# Mutating a nanobody against a Pseudomonas IS630 family transposase

Target, an IS630 family transposase from Pseudomonas (possibly a single domain): MSAQDIVLSPEESAELSRRTRSATISQRDGRRARVILLAAQGCSRVEIARLVGFSLRSVTLWCKRFQEQGLDGLIVSAPQTPPSKK

Starting nanobody, numbered sequentially: QVQLVESGGGLVQAGGSLRLSCAASGNIRTIISAGWYRQTPGSQRELVATILASSFGSAGNTNYVDSVKGRFTISGDNAKNTVYLQMSSLKPEDTAVYYCNLLQIDRSTMAMDLYWGQGTQVTVSS

Predicted complex (target, then binder):
Amino acid sequence: MSAQDIVLSPEESAELSRRTRSATISQRDGRRARVILLAAQGCSRVEIARLVGFSLRSVTLWCKRFQEQGLDGLIVSAPQTPPSKK
Amino acid sequence: QVQLVESGGGLVQAGGSLRLSCAASGNIRTIISAGWYRQTPGSQRELVATILASSFGSAGNTNYVDSVKGRFTISGDNAKNTVYLQMSSLKPEDTAVYYCNLLQIDRSTMAMDLYWGQGTQVTVSS
Repeated sequence: MSAQDIVLSPEESAELSRRTRSATISQRDGRRARVILLAAQGCSRVEIARLVGFSLRSVTLWCKRFQEQGLDGLIVSAPQTPPSKK
Repeated sequence: QVQLVESGGGLVQAGGSLRLSCAASGNIRTIISAGWYRQTPGSQRELVATILASSFGSAGNTNYVDSVKGRFTISGDNAKNTVYLQMSSLKPEDTAVYYCNLLQIDRSTMAMDLYWGQGTQVTVSS
């Protein structure tokens, strides 16, 4: 078993799917939804980062926020400081 | 627009075997992956096994929960749009409703949809 720990309910799956389709959702919000859908299906963080166009650190962040806060963790009220650069 | 139907569940004695099938129909686009999950009353749905579509005909990119490694095998058949879970050496703690899912992508829009089946009961008696 991988270290990832995301299992989606039918309701979460439908909402994340909707976010990837919506013309009114920002590209950033759609990419976060793609991260979670791929993570739930067992894709490695490295593969997700490449497929979605996020850094590995961003993928890890959004997965962690989803694990802690569910769908609400993906909303634009942003993580404090992206921890990428010094 | 995609329907998933699980079959193959039932009652079996400990040590026995079952093969679950998950048939997809409807407007199937590019399949990325599929998985089997299980749920007991009072618990969250648990990942059992996942497989990337590139490995439907091989054992490449599969993932299993530790408690089923060596006993369960996930596989897929692209020609039939069907995913399988071969379960062997079944234990009473494997008793659950088993659900399949399937993730697909529309390559023109990058939209992804994760579909779930309705579940099939597996009961393992001691």

Every structure and effect below is computed rather than measured, and comes from comparing predicted interfaces.

## Round 1: Asn101→Leu + Met110→Tyr + Ala111→Lys

These CDR3 mutations bring a large loss in predicted affinity against the baseline, the best design so far. The variant has no reliable pose, so explanations are guesses. Leucine cannot reproduce Asn101's hydrogen bond to target Gln41, and lysine puts a positive charge where Ala111 meets target Arg21. Met110 only grazes target Arg34. The starting design stays.

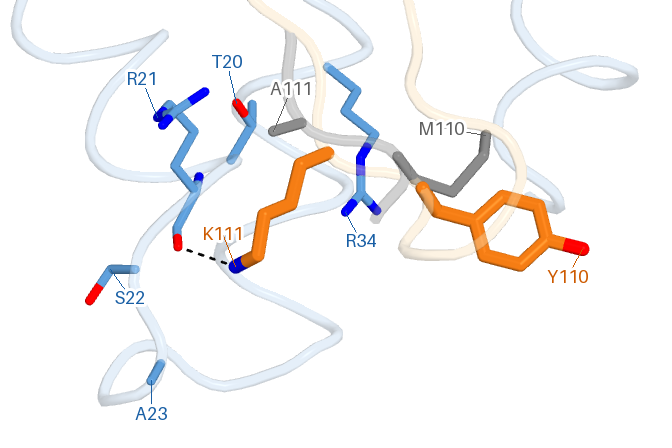
Ala111→Lys and Met110→Tyr near target Thr20, Arg21 and Arg34, with old side chains gray, new ones orange and target residues blue. Only one of the repeated predictions is pictured each time, with dashes for its possible hydrogen bonds; the text follows the consensus of the predictions, so the two can differ.

## Round 2: Ala34→Val + Met112→Leu

Predicted binding weakens, and the pair is dropped. CDR1 position 34 skims target Gln41 either way. In CDR3, Leu112 keeps the backbone hydrogen bond to target Thr20 and the contact with Arg34, but trades Leu38 for Thr20 and Leu37. Unbranched methionine may fit this helical surface better.

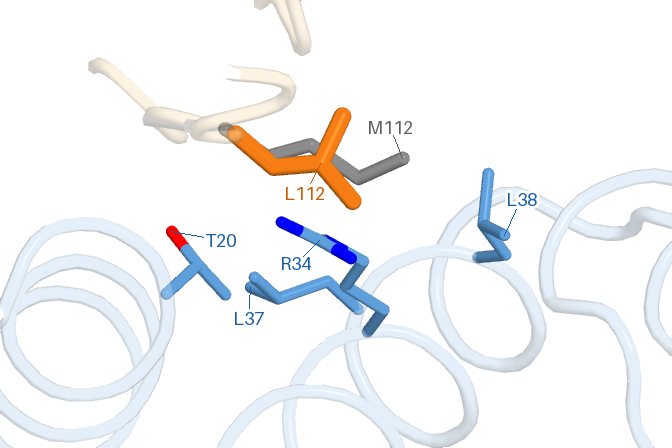
Met112→Leu beside target Thr20, Arg34, Leu37 and Leu38.

## Round 3: Ser33→Leu + Met110→Ser + Asp113→Leu

This trio seems to hurt predicted binding badly, leaving no dependable pose, and is discarded. It removes the side chains behind two polar links: CDR1 Ser33's hydrogen bond to target Gln41 and CDR3 Asp113's salt bridge to target Arg21. Either those losses or leucine's bulk could be responsible.

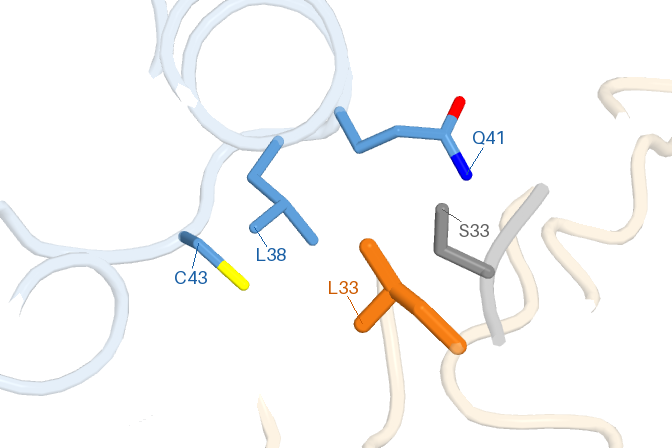
Ser33→Leu beside target Leu38, Gln41 and Cys43.

## Round 4: Thr50→Asn + Arg107→Glu

Engineered into the baseline, these mutations are predicted to tighten binding, and both carry forward. In CDR2, Thr50 rests against target Gln41, whereas Asn50 lightly brushes Ala40, Gln41 and Gly42. CDR3 position 107 makes no lasting contact either way. Its charge reversal might suit the arginine-rich target, but the contacts do not explain the gain.

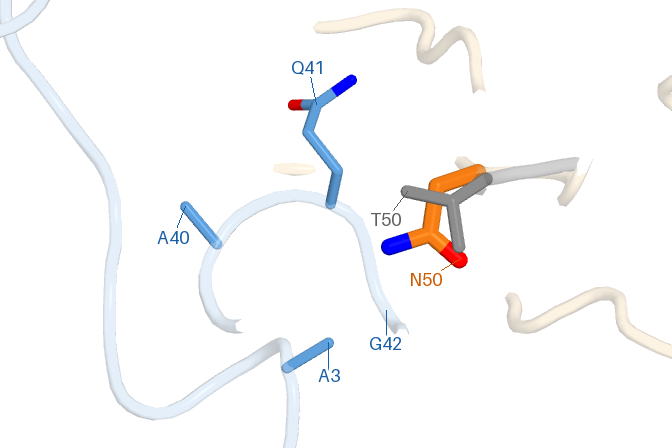
Thr50→Asn near target Ala40, Gln41 and Gly42.

## Round 5: Ser33→Thr + Leu103→Phe

Predicted affinity falls sharply, with no trustworthy pose, so the baseline stands. Ser33 hydrogen-bonds to target Gln41, while CDR3 Leu103 lies against Leu37, Leu38 and Gln41 on the same helix. Both replacements keep the chemistry but add volume, suggesting crowding around Gln41.

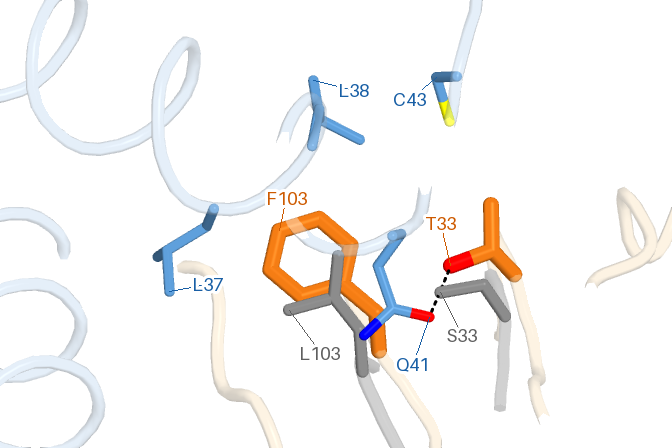
Leu103→Phe and Ser33→Thr around target Leu37, Leu38 and Gln41.

## Round 6: Phe56→Leu + Asp113→Gly

The prediction is improved binding, and this becomes the baseline. CDR2 Leu56 finds a hydrophobic partner in target Leu51, where phenylalanine had none. Gly113 gives up the salt bridge to target Arg21 and only grazes Ser17. Meanwhile, binder Met112 adds contacts with target Thr20 and Leu37, and Asn50 hydrogen-bonds to the Gln41 backbone. Glycine may let CDR3 settle closer, though either mutation could drive the gain.

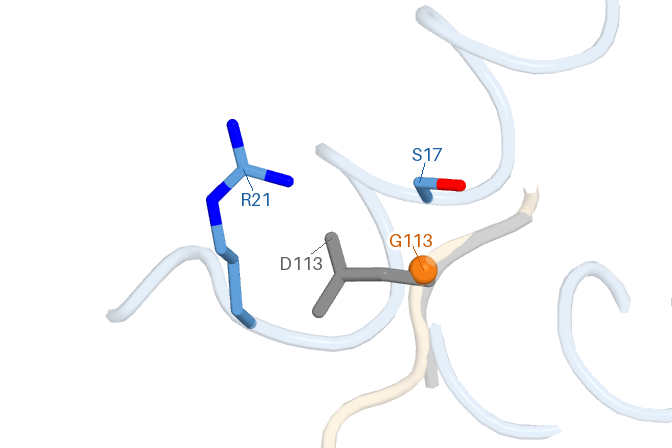
Asp113→Gly beside target Ser17 and Arg21.

## Round 7: Ser33→Asp + Gly113→Gln

This pair looks very damaging to predicted binding and is set aside without a credible pose. Aspartate puts a charge where Ser33 fits against target Gln41. Glutamine restores bulk near target Ser17 and removes glycine's flexibility. Either could disturb the fit.

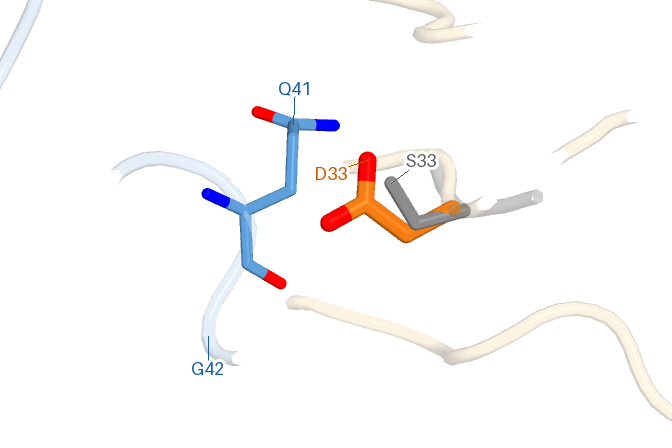
Ser33→Asp near target Gln41 and Gly42, with the variant laid onto the earlier design's pose.

## Round 8: Leu52→Lys + Ser54→Glu

These CDR2 mutations roughly preserve predicted binding, so the baseline stays. Leu52 skims target Gln41, Gly42 and Cys43, whereas lysine's long chain lies against loop residue Cys43. Binder Asn50 loses its hydrogen bond to the Gln41 backbone, perhaps offsetting that contact. Position 54 stays clear of the target.

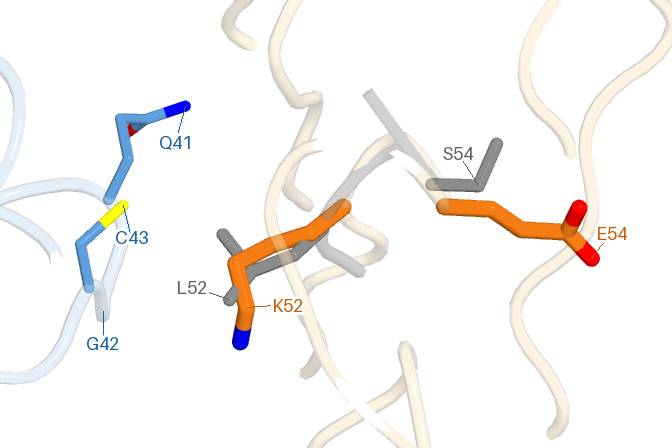
Leu52→Lys and Ser54→Glu, with target Gln41, Gly42 and Cys43.

## Round 9: Ser33→Ala + Leu52→Lys

Predicted affinity is on a par with the baseline, which is kept. Ala33 still rests against target Gln41 without serine's hydrogen bond, and Lys52 again meets Cys43. Small size may matter more than the hydroxyl at position 33.

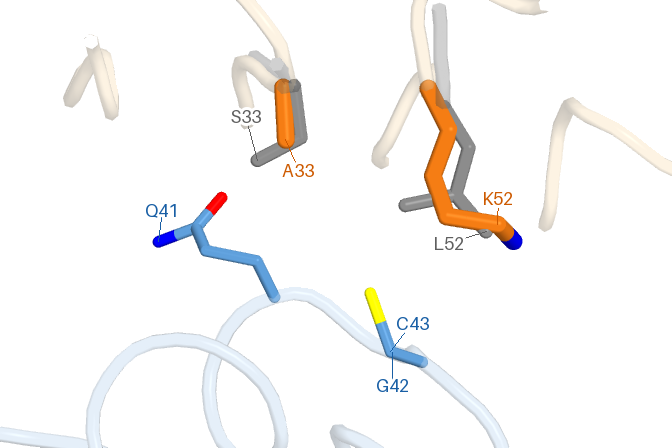
Leu52→Lys and Ser33→Ala beside target Gln41, Gly42 and Cys43.

## Round 10: Ser33→Ala + Leu52→Lys + Ala53→Ser

Predicted binding is essentially unchanged, as is the baseline. Ala33 stays against target Gln41, and CDR2 Ser53, like alanine, forms no lasting contact. Lys52 now lies along target Gly42 and Cys43 and forms a salt bridge with Glu47. Exposed salt bridges often add little, because water already stabilizes both charges.

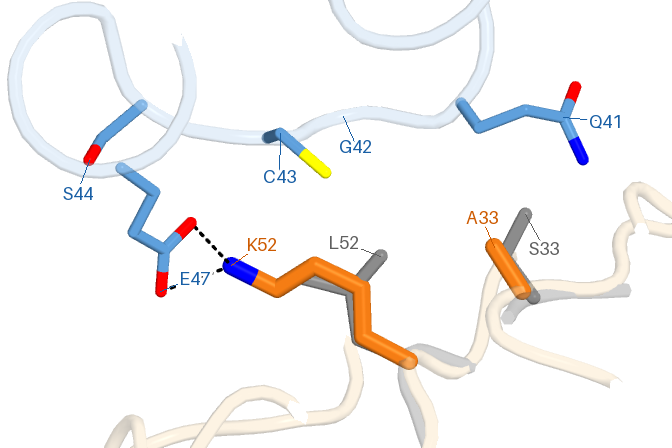
Leu52→Lys and Ser33→Ala with target Gln41, Gly42, Cys43 and Glu47.

## Round 11: Ser33→Pro + Leu114→Met

This pair appears to hurt predicted binding and is dropped. Pro33 stays against target Gln41, with a backbone hydrogen bond. CDR3 Met114 keeps leucine's contacts with target Leu8, Ser13, Ser17, Leu37 and Gln41. Framework Tyr37 switches its hydrogen bond from Gln41 to the Ala40 backbone, and Met110 gains contact with target Arg34. These shifts give no clear cause, though proline's rigidity or methionine's flexibility may carry a cost.

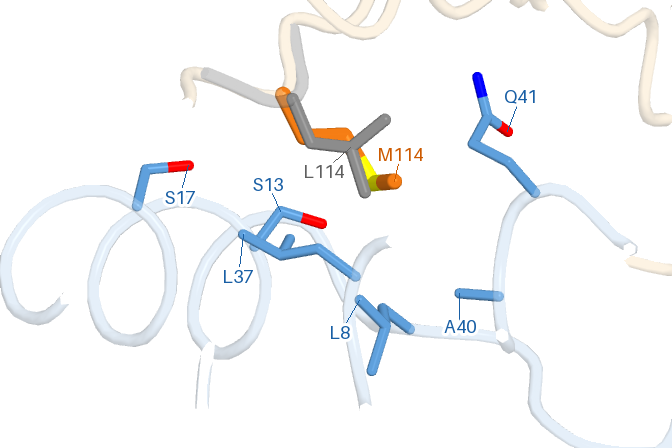
Leu114→Met among target Leu8, Ser13, Ser17, Leu37 and Gln41.

## Round 12: Ser33→Gln + Gly35→His

Built into the baseline, these CDR1 mutations are predicted to loosen binding greatly, and are rejected with no reliable pose. Ser33 bonds to target Gln41 and Gly35 just reaches it. Two much larger side chains probably leave that glutamine too little room.

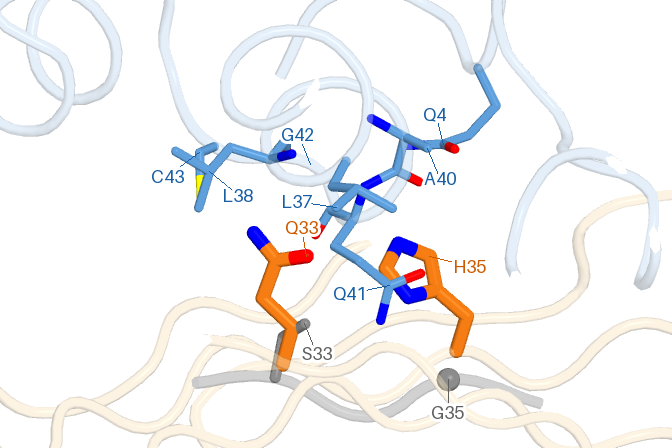
Ser33→Gln and Gly35→His around target Leu38, Ala40 and Gln41, with the variant laid onto the earlier design's pose.

## Round 13: Ser33→Ala + Leu52→Lys + Ser54→Glu

Predicted affinity holds level, and the baseline remains. Ala33 touches target Gln41, while Lys52 lies along Gly42 and Cys43 and hydrogen-bonds to the Gly42 backbone. Glu54 again finds no partner. Only Ser33→Ala separates this from round 8, supporting the idea that serine's hydrogen bond is dispensable.

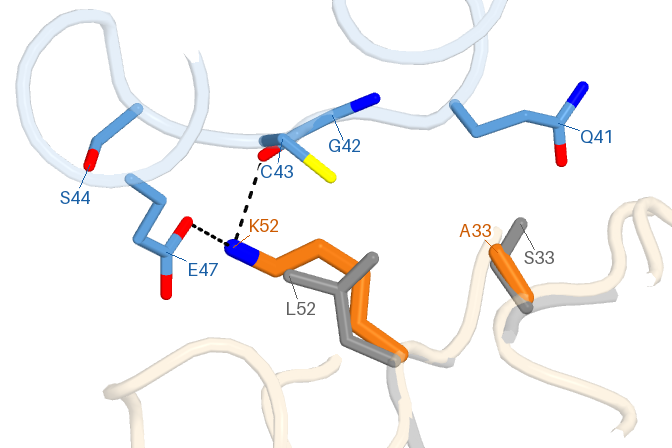
Leu52→Lys and Ser33→Ala near target Gln41, Gly42, Cys43 and Glu47.

## Round 14: Ile32→Asn + Ser33→Ala + Leu52→Lys

Predicted binding improves, and all three mutations enter the baseline. The last two were neutral together in round 9, so Ile32→Asn in CDR1 makes the difference in this setting. Yet Asn32 loses isoleucine's contact with target Leu38 and gains none.

Ala33 meets target Gln41, and Lys52 meets Gly42 and Cys43. Binder Leu56 and Met110 gain contacts with target Cys43 and Arg34, respectively. Binder Tyr37 and Asn50 lose their hydrogen bonds to Gln41, and Leu103 leaves target Leu37. The interface seems to resettle, but the contacts do not show why that helps.

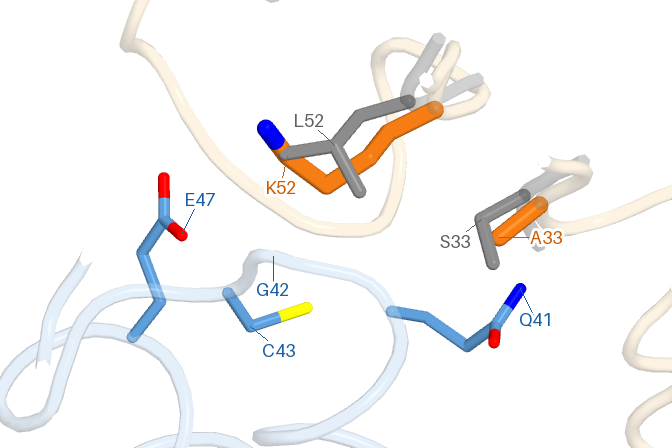
Leu52→Lys and Ser33→Ala alongside target Gln41, Gly42, Cys43 and Glu47.

## Round 15: Lys52→Met + Gly57→Asp + Leu114→Ala

This set seems to cut predicted binding severely and is discarded. Ala114 keeps the backbone hydrogen bond to target Ser17 but loses leucine's contacts with Ser13, Leu37 and Gln41, probably leaving a cavity between helices. CDR2 also retreats: Met52 retains only target Cys43, Leu56 lets go of it, and Asp57 loses glycine's slight contact with target Glu47, perhaps through charge repulsion.

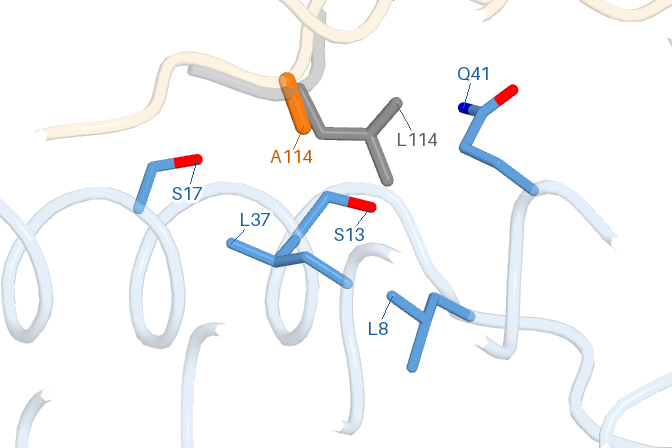
Leu114→Ala among target Leu8, Ser13, Ser17, Leu37 and Gln41.

## Round 16: Leu103→Met + Leu114→Met

These mutations are predicted to loosen binding, and neither is kept. Met103 adds target Leu37 to its Gln41 contact, Met114 adds Leu8, and binder Asn50 regains its bond to the Gln41 backbone. More contacts evidently need not mean a better fit. Leucine has fewer rotatable bonds to immobilize, which may favor it here.

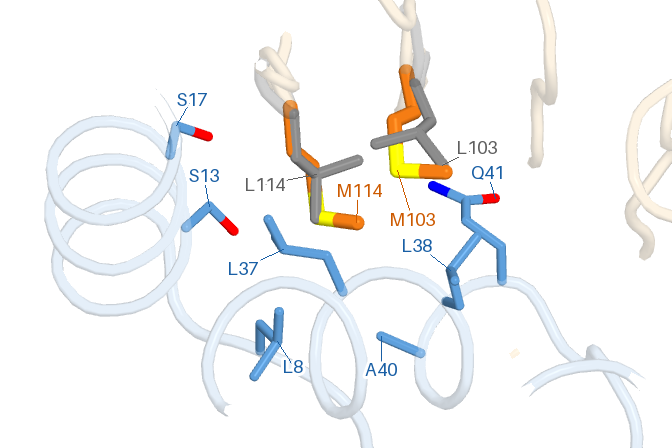
Leu114→Met and Leu103→Met against target Leu8, Ser13, Leu37 and Gln41.

## Round 17: Asn50→Thr + Gly113→Asp

Restoring these two starting residues lowers predicted affinity, so the baseline holds. Thr50 again rests against target Gln41 and Asp113 recovers its salt bridge to Arg21, but binder Met112 loses its packing against Thr20. The salt bridge may come at the expense of the neighboring fit, although Thr50 could share the blame.

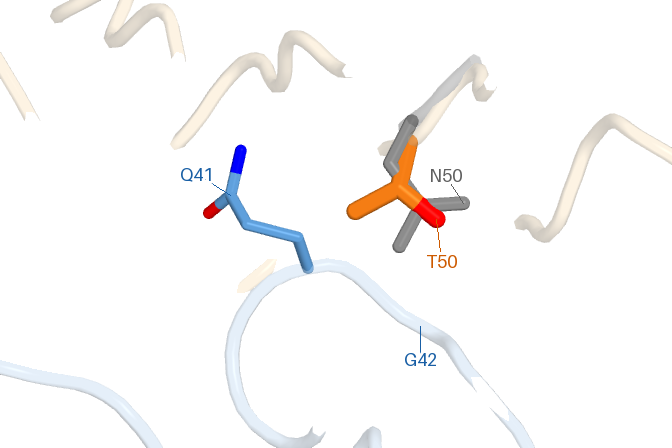
Asn50→Thr beside target Gln41 and Gly42.

## Round 18: Asn50→Gly + Leu56→Phe

Binding is predicted to weaken, and the pair is dropped. Gly50 loses asparagine's light contact with target Gln41 and Gly42, and Phe56 loses leucine's contact with Cys43. Binder Tyr37 regains its hydrogen bond to Gln41, apparently too little to compensate for CDR2's weaker hold.

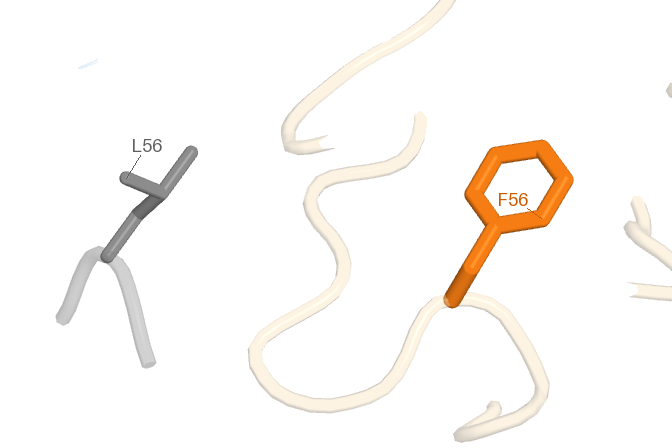
Leu56→Phe, with the old binder laid onto the new pose and no target residue close enough to draw.

## Round 19: Ala33→Glu + Leu114→Ile

This pair looks highly harmful to predicted binding, gives no dependable pose and is rejected. Glutamate brings bulk and charge to Ala33's place against target Gln41. Isoleucine branches nearer the backbone than leucine and may fit poorly among target Ser13, Leu37 and Gln41. Their effects cannot be separated.

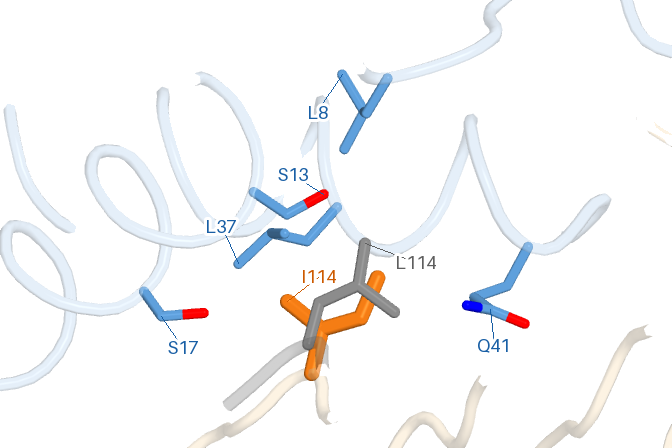
Leu114→Ile among target Leu8, Ser13, Ser17, Leu37 and Gln41.

## The resulting design

The best design comes from round 14 and carries Ile32→Asn + Ser33→Ala + Thr50→Asn + Leu52→Lys + Phe56→Leu + Arg107→Glu + Asp113→Gly. Its modelled interface is confident, and its predicted binding is far better than the start's.

Final sequence: QVQLVESGGGLVQAGGSLRLSCAASGNIRTINAAGWYRQTPGSQRELVANIKASSLGSAGNTNYVDSVKGRFTISGDNAKNTVYLQMSSLKPEDTAVYYCNLLQIDESTMAMGLYWGQGTQVTVSS

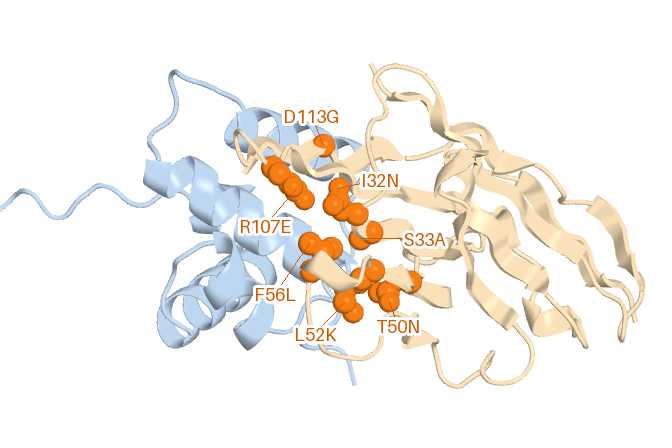
The whole final complex, with the target pale blue, the binder pale orange and side chains that differ from the start as orange spheres.

## What the target wants from a binder

The predictions favor a close fit around target Gln41: a small residue at binder position 33, a hydrogen-bonding Asn101, and leucines at 103 and 114. Binder Met112 covers target Thr20, Arg34, Leu37 and Leu38, Met110 and Ala111 meet Arg34 and Arg21, and the backbones of 112 and 114 bond to Thr20 and Ser17. Binder Tyr37, Arg45 and Trp116 hold the edge formed by target Val7, Pro10, Ser13 and Ala40.

They also favor polar asparagine at binder positions 32 and 50, flexible glycine at 113, and leucine at 56, which joins the tolerated Lys52 at target Cys43. Glu107 accompanies a gain without making lasting contact.

Most mutations were tested in groups, so the cautions are tentative. The predictions disfavor anything larger than serine at 33, added bulk at 35 or 103, and replacing Met112 or Leu114. Extra salt bridges or contacts alone do not reliably improve predicted binding.